Scientist: The target is a thioredoxin domain-containing protein from Akkermansia, or possibly one domain of it: MKKLITLLTVCSLSVLSQAWADVKLPKGTFTTDRLEEALKTAREQKKPVAYLYTNTATTCPLASGASEGFLEAVGRRCVLVYLPVKDGKKSGVSDAVKTALKQGKYYPKLVLTDTDGGRAQCFTYEAYKADSKKTGREIKRQITALSKKQG

The starting design is a 92-residue minibinder: NNEKPLSEKDKEDFRQVLEEHAKDESKEFVAYFRKVKDSKSEEEIKKYFRGVLSHSMLLFNEKKGENYDKKEMEKILDEFVDEYYERVKALV

Predicted structure:
Amino acid sequence: MKKLITLLTVCSLSVLSQAWADVKLPKGTFTTDRLEEALKTAREQKKPVAYLYTNTATTCPLASGASEGFLEAVGRRCVLVYLPVKDGKKSGVSDAVKTALKQGKYYPKLVLTDTDGGRAQCFTYEAYKADSKKTGREIKRQITALSKKQG
Amino acid sequence: NNEKPLSEKDKEDFRQVLEEHAKDESKEFVAYFRKVKDSKSEEEIKKYFRGVLSHSMLLFNEKKGENYDKKEMEKILDEFVDEYYERVKALV
Repeated sequence: MKKLITLLTVCSLSVLSQAWADVKLPKGTFTTDRLEEALKTAREQKKPVAYLYTNTATTCPLASGASEGFLEAVGRRCVLVYLPVKDGKKSGVSDAVKTALKQGKYYPKLVLTDTDGGRAQCFTYEAYKADSKKTGREIKRQITALSKKQG
Repeated sequence: NNEKPLSEKDKEDFRQVLEEHAKDESKEFVAYFRKVKDSKSEEEIKKYFRGVLSHSMLLFNEKKGENYDKKEMEKILDEFVDEYYERVKALV
């Protein structure tokens, strides 16, 4: 009886852990090989650009939770670019974004820019962990500021 | 094939990365342990710690600019998780 109960518990936990560990990117998310297209889209739609630096296949629930929190704060207000951790954070992005990505020790990170890749501001995993609500508000405020600057 | 073996210095460096990571997440690990210690097995709890700390393998490769042998890193990770579990258990 204990062996049967243990097996059922382990199976349930394995399915549950896997189900909430991965990060699902919104439809229309760009990769770095499509960065010029993303920037063109951002100019056409008059939206800031958001770079999400993460590992979508992470088994770390803390990293996936922070990634989902960043995505929730961004909503549909930015053109979203996915920067996979494994491929390096520097492929094809501007120097401002590369510099912004140096903030924080861990992933995920969210970098917001205007359409020219300037005025990059990084929101770190560490900031999110310390105060997720404050970090979410700051992300939304920065998106508003970048949208006004674009005109 | 394309993976680099870890030198003894690399292994010590990776253990230090794991130690720093565990320190940075220690409140989360202790809170998790207190929440589940009466309902989850040691194996299940270690799986959670390992899931979080496995993040350090990617961070270590990035820090060193290398692609180290995954099996060697996983062995070190597993040994660290075993030791760390006992430390968390002793705190509670």

Where do they meet?

Colleague: Every structure and outcome here is predicted, with nothing measured. The binder's first helix faces target Lys105, Tyr106, Tyr125, Lys129 and Leu62. Its second helix lies along target Thr59 to Leu62 and reaches Tyr53, Asn55, Tyr106 and Tyr107.

Scientist: The start is our working design. What does the binder mutation Glu20Lys do?

Colleague: Glu20, in the first helix, rests against target Lys105 and forms a salt bridge with it. With lysine, the design ranks worse. No reliable pose emerges, but a positive charge facing another probably causes repulsion.

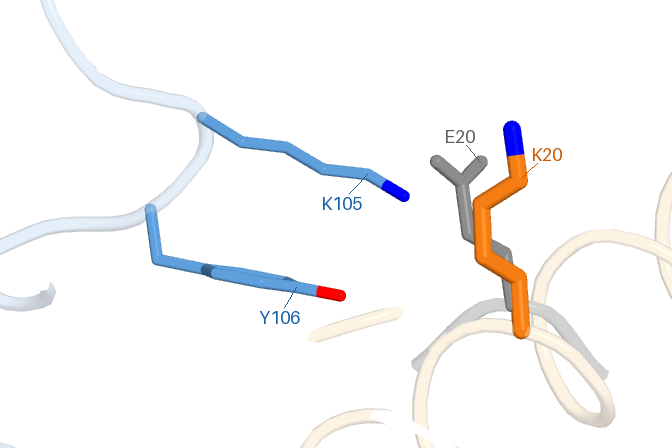
Glu20Lys beside target Lys105 and Tyr106, with the old side chain gray, the new one orange and target residues blue. In every panel, a dashed line is a polar contact in that particular model; the description keeps to bonds found in a majority of the models.

Scientist: What about Glu25Ala?

Colleague: Further along that helix, Glu25 lies against target Tyr125 and Lys129, hydrogen bonding to the tyrosine and pairing with the lysine's charge. The calculation disfavors the mutation. The binder's placement becomes uncertain, plausibly because a methyl group can supply neither polar interaction.

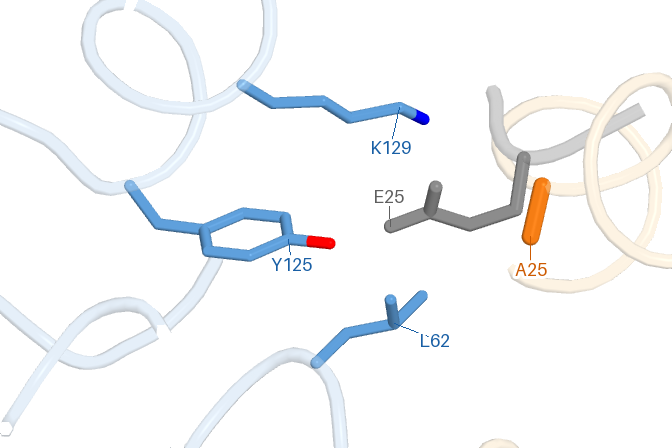
Glu25Ala with target Leu62, Tyr125 and Lys129.

Scientist: And Glu25Gln together with Glu28Asp?

Colleague: Glu25 has those same partners, while Glu28, a turn later, touches target Leu62. The modelled interaction gets weaker, with no dependable pose. Glutamine keeps the length but loses the charge, and aspartate keeps the charge but has less reach. Either could be responsible.

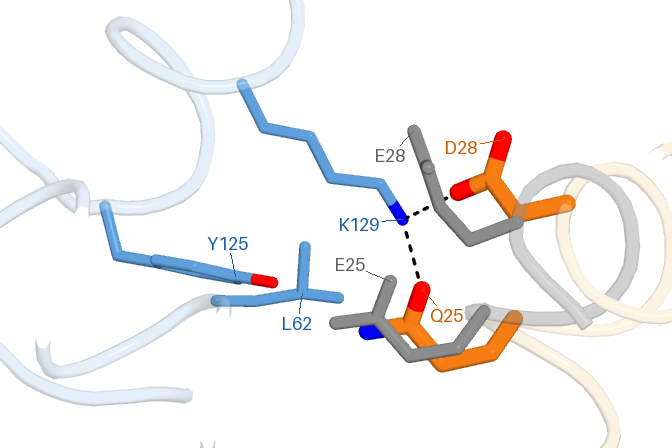
Glu25Gln and Glu28Asp near target Leu62, Tyr125 and Lys129.

Scientist: The next step pairs Asp24Leu with Glu25Leu.

Colleague: Asp24 forms a salt bridge with target Lys105, sits against and hydrogen bonds to Tyr106, and has a backbone hydrogen bond with Lys129. Glu25 engages target Tyr125 and Lys129. This variant ranks far worse and cannot be placed with confidence. Leucines presumably leave those polar groups without partners, though the two effects cannot be separated.

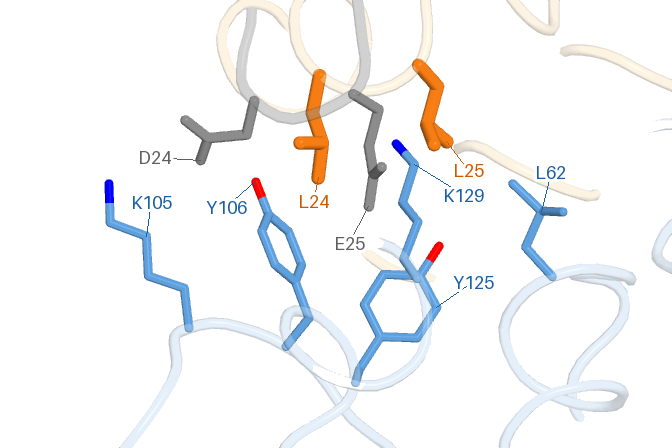
Asp24Leu and Glu25Leu among target Leu62, Lys105, Tyr106, Tyr125 and Lys129.

Scientist: How do Glu20Met and His21Ala fare?

Colleague: Glu20 pairs with target Lys105, and its neighbor His21 leans on target Tyr106. The combination is heavily disfavored by the calculation. There is no trustworthy pose to inspect. Losing the histidine ring against the tyrosine may matter, but the methionine could contribute too.

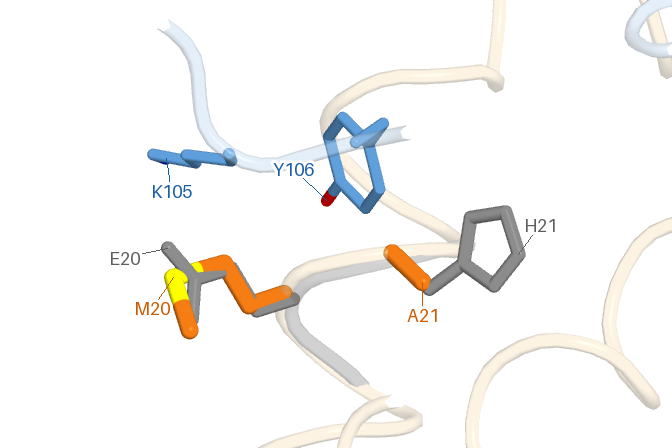
Glu20Met and His21Ala beside target Lys105 and Tyr106.

Scientist: What happens with His21Tyr and His55Phe?

Colleague: His21 contacts target Tyr106, and His55, in the second helix, contacts target Tyr107. The modelled interaction gets much weaker, and the arrangement is unresolved. Both replacements are larger rings without histidine's nitrogens, so crowding or altered polarity at either position could explain it.

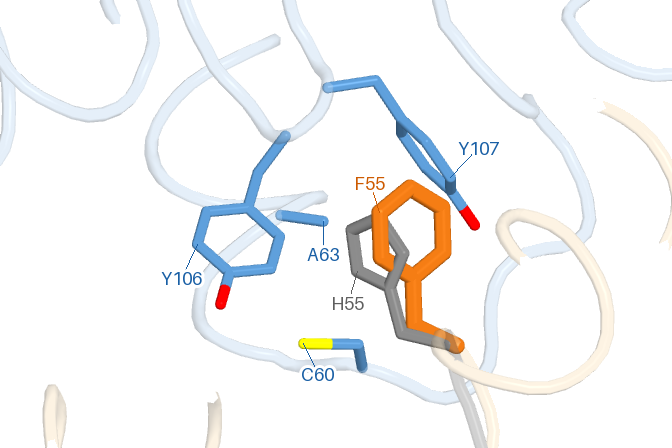
His55Phe laid onto the earlier design's pose, with target Cys60, Ala63, Tyr106 and Tyr107.

Scientist: And Asp24Asn with Ser54Gly?

Colleague: Asp24 links to target Lys105, Tyr106 and Lys129, while Ser54 in the second helix hydrogen bonds to target Thr59. The design ranks far worse, again without a convincing pose. Asparagine removes a charge, and glycine removes a hydroxyl and tends to loosen helices. Any of these might contribute.

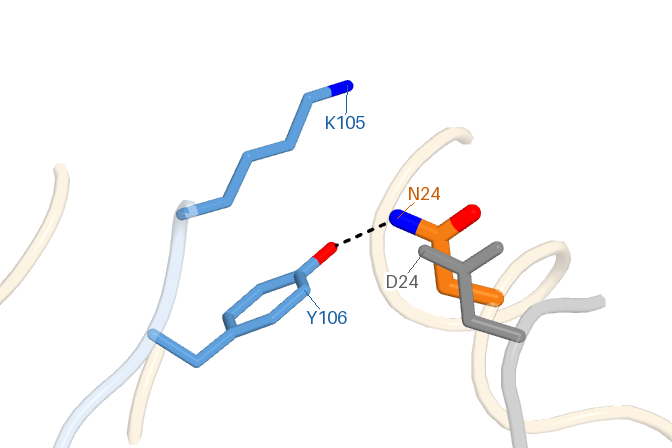
Asp24Asn next to target Lys105 and Tyr106.

Scientist: What comes of Glu20Ala with Lys47Glu?

Colleague: Glu20 has its salt bridge to target Lys105, whereas Lys47, in the second helix, makes no consistent target contact. The ranking is about the same, so the start remains the working design. Ala20 only grazes target Lys105 and Tyr106, and Glu47 finds no steady partner. Unless Glu47 compensates somehow, that salt bridge looks dispensable, which suggests Glu20Lys suffers mainly from repulsion.

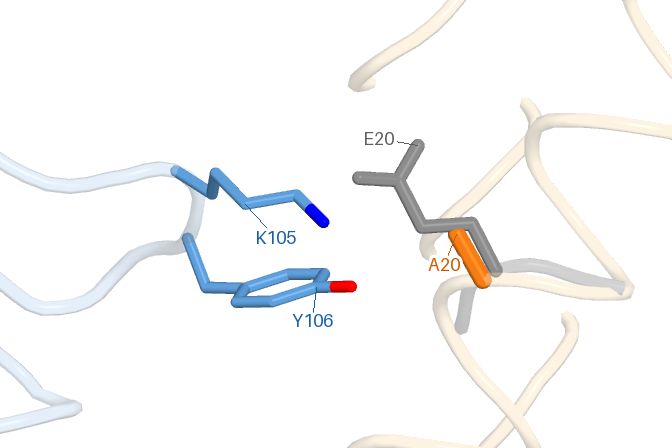
Glu20Ala with target Lys105 and Tyr106.

Scientist: What does Gly51Ala do?

Colleague: Gly51, in the second helix, just brushes target Thr59 and Cys60. Alanine ranks better and enters the working design. It now rests against target Trp20. The added methyl may supply useful packing, and alanine also suits a helix better than glycine does.

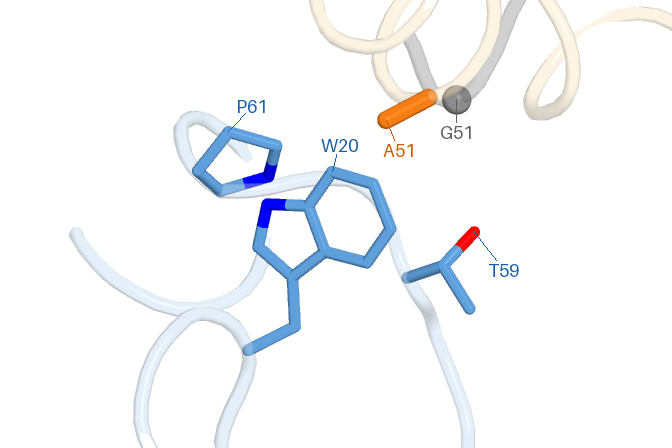
Gly51Ala near target Trp20, Thr59 and Pro61.

Scientist: On that background, what about His21Met and Val52Phe?

Colleague: His21 touches target Tyr106, and Val52 in the second helix nestles against target Cys60, Pro61 and Leu62. The calculation disfavors the pair. Met21 still meets Tyr106, while Phe52 keeps Cys60 but trades the others for target Tyr125. Elsewhere, binder Ala51 gains target Cys60 and His55 hydrogen bonds to target Thr58, but Glu28 leaves target Leu62 and Leu58 leaves target Tyr107. The bulky ring may shift the binder, although its effect is not isolated.

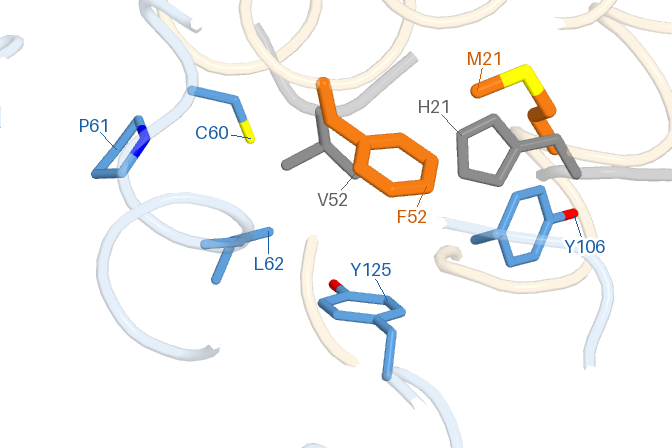
Val52Phe and His21Met with target Cys60, Pro61, Leu62, Tyr106 and Tyr125.

Scientist: How about Glu28Met with Ala51Val?

Colleague: Glu28 lies against target Leu62, and Ala51 against target Trp20. The modelled interaction becomes far weaker, leaving no credible pose. Branched valine may be too wide for this spot and is less comfortable in a helix, but losing the acid at position 28 could also count.

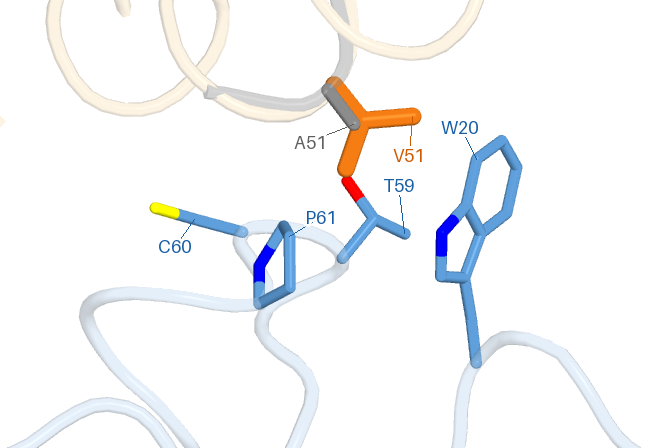
Ala51Val laid onto the earlier design's pose, with target Trp20, Thr59, Cys60 and Pro61.

Scientist: The next step combines His55Asp and Asn61Met.

Colleague: In the working design, His55 sits against target Cys60 and Tyr107. Asn61, on the same helix, has no lasting target contact. This design ranks far better, and both mutations are carried forward. Asp55 hydrogen bonds to target Thr58 and Tyr107 while still touching the tyrosine. Binder Ala51 now settles against target Thr59, with backbone hydrogen bonds to it and to Cys60, although Val52 loses target Pro61 and Leu58 loses target Tyr107.

A short carboxylate suits those hydroxyl groups and may let the helix approach the target loop more closely. Met61 has no regular target partner, so aspartate is the likelier cause, but no variant separates them.

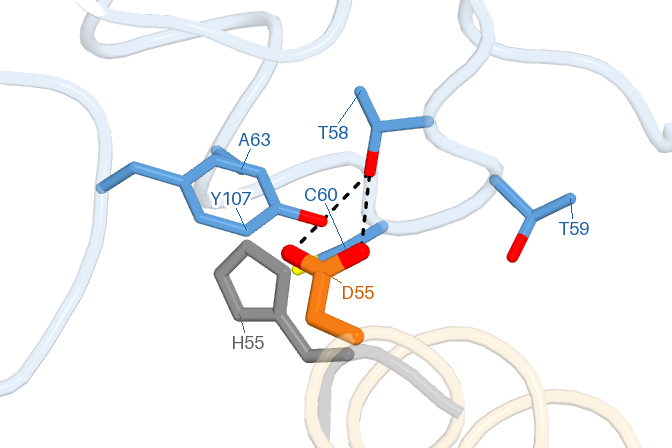
His55Asp among target Thr58, Thr59, Cys60, Ala63 and Tyr107.

Scientist: What follows from Asp24Tyr and Leu59Asp?

Colleague: Asp24 still engages target Lys105, Tyr106 and Lys129, and Leu59 in the second helix lies across target Tyr106 and Tyr107. The variant ranks worse. Tyr24 touches target Tyr106, Tyr125, Glu126 and Lys129 and keeps the backbone hydrogen bond, but the salt bridge and the hydrogen bond to Tyr106 disappear. Asp59 hardly reaches target Lys105 and Tyr107, and binder Glu20 stops packing against Lys105. The broader contact apparently cannot make up for the lost polar bonds, the lost leucine packing, or both.

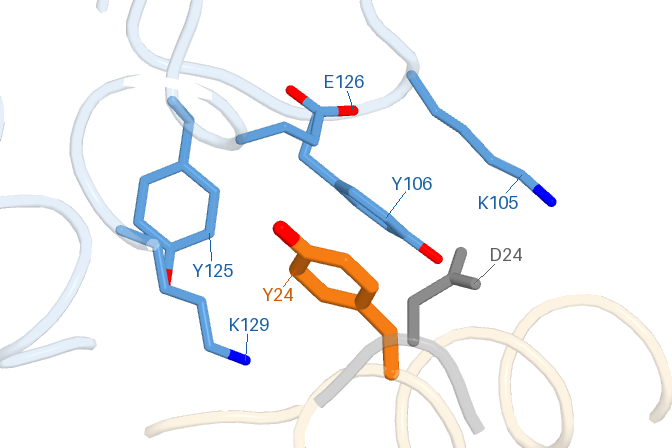
Asp24Tyr with target Lys105, Tyr106, Tyr125, Glu126 and Lys129.

Scientist: And Glu25Lys with Glu62Asp?

Colleague: Glu25 holds target Tyr125 and Lys129. Glu62, in the second helix, touches target Val85 and hydrogen bonds to the backbone of Asp87, close to that residue's negative charge. The modelled interaction weakens. Lys25 rests on target Leu62 and Tyr125 without the former polar bonds, and Asp62 moves to target Lys86. Binder Glu28 takes over the salt bridge to target Lys129, while Asp24 loses its backbone bond there. The charge reversal is a plausible cause, though the shorter acid may share the cost.

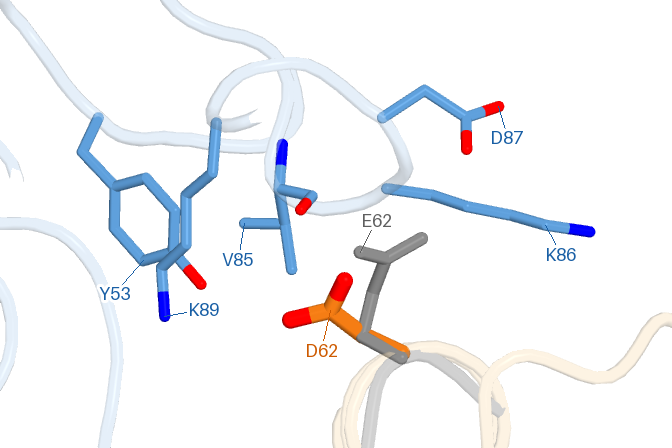
Glu62Asp, with the old binder laid onto the new pose, near target Tyr53, Val85, Lys86, Asp87 and Lys89.

Scientist: What does Asp55Trp do?

Colleague: Asp55 hydrogen bonds to target Thr58 and Tyr107. Tryptophan is strongly disfavored by the calculation. It spreads over target Asn55, Thr58, Cys60, Ala63, Val85 and Tyr107, and binder Glu62 gains polar links to target Tyr53, Lys89 and Tyr107. Yet the aspartate's hydrogen bonds vanish, along with Ala51's hold on target Thr59 and Cys60. The large ring probably props the helix away from that loop.

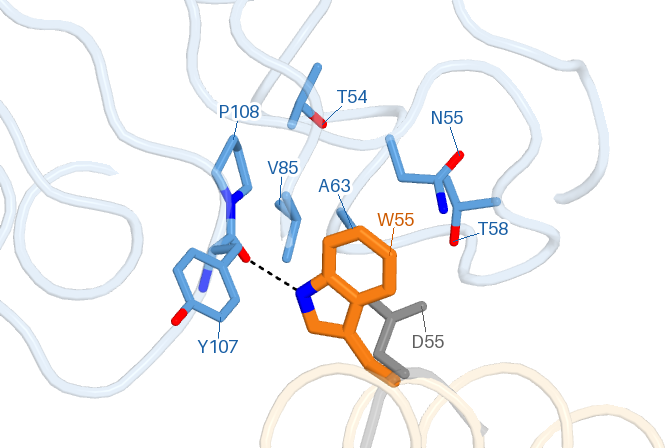
Asp55Trp amid target Asn55, Thr58, Ala63, Val85 and Tyr107.

Scientist: Which design comes out best overall?

Colleague: The one carrying Gly51Ala, His55Asp and Asn61Met, which ranks far better than the start and has a confidently predicted interface: NNEKPLSEKDKEDFRQVLEEHAKDESKEFVAYFRKVKDSKSEEEIKKYFRAVLSDSMLLFMEKKGENYDKKEMEKILDEFVDEYYERVKALV

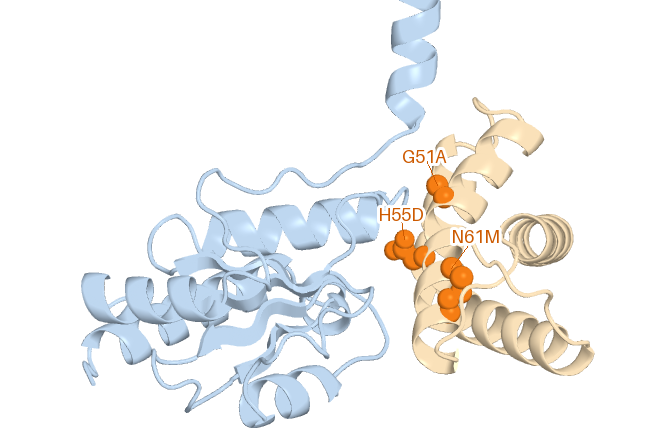
The final complex, with the target pale blue, the binder pale orange and side chains that differ from the start as orange spheres.

Scientist: So what does this target want from a binder?

Colleague: On the second helix, the predictions favor small residues beside target Thr58 to Cys60: alanine at binder position 51, and aspartate at 55 to accept hydrogen bonds from target Thr58 and Tyr107. On the first helix, they favor acids at 24 and 25, facing the target's lysines and tyrosines. Binder His21, Val52 and Leu59 supply packing and Ser54 a hydrogen bond, although the case for keeping these, and Asp24, rests on paired mutations. Position 20 appears to tolerate alanine.

The predictions argue against lysine at 20, removing the acid at 25 and tryptophan at 55, and more tentatively against extra bulk at 51 or 52. They favor a close fit with matched polar partners over large side chains that simply touch more of the target.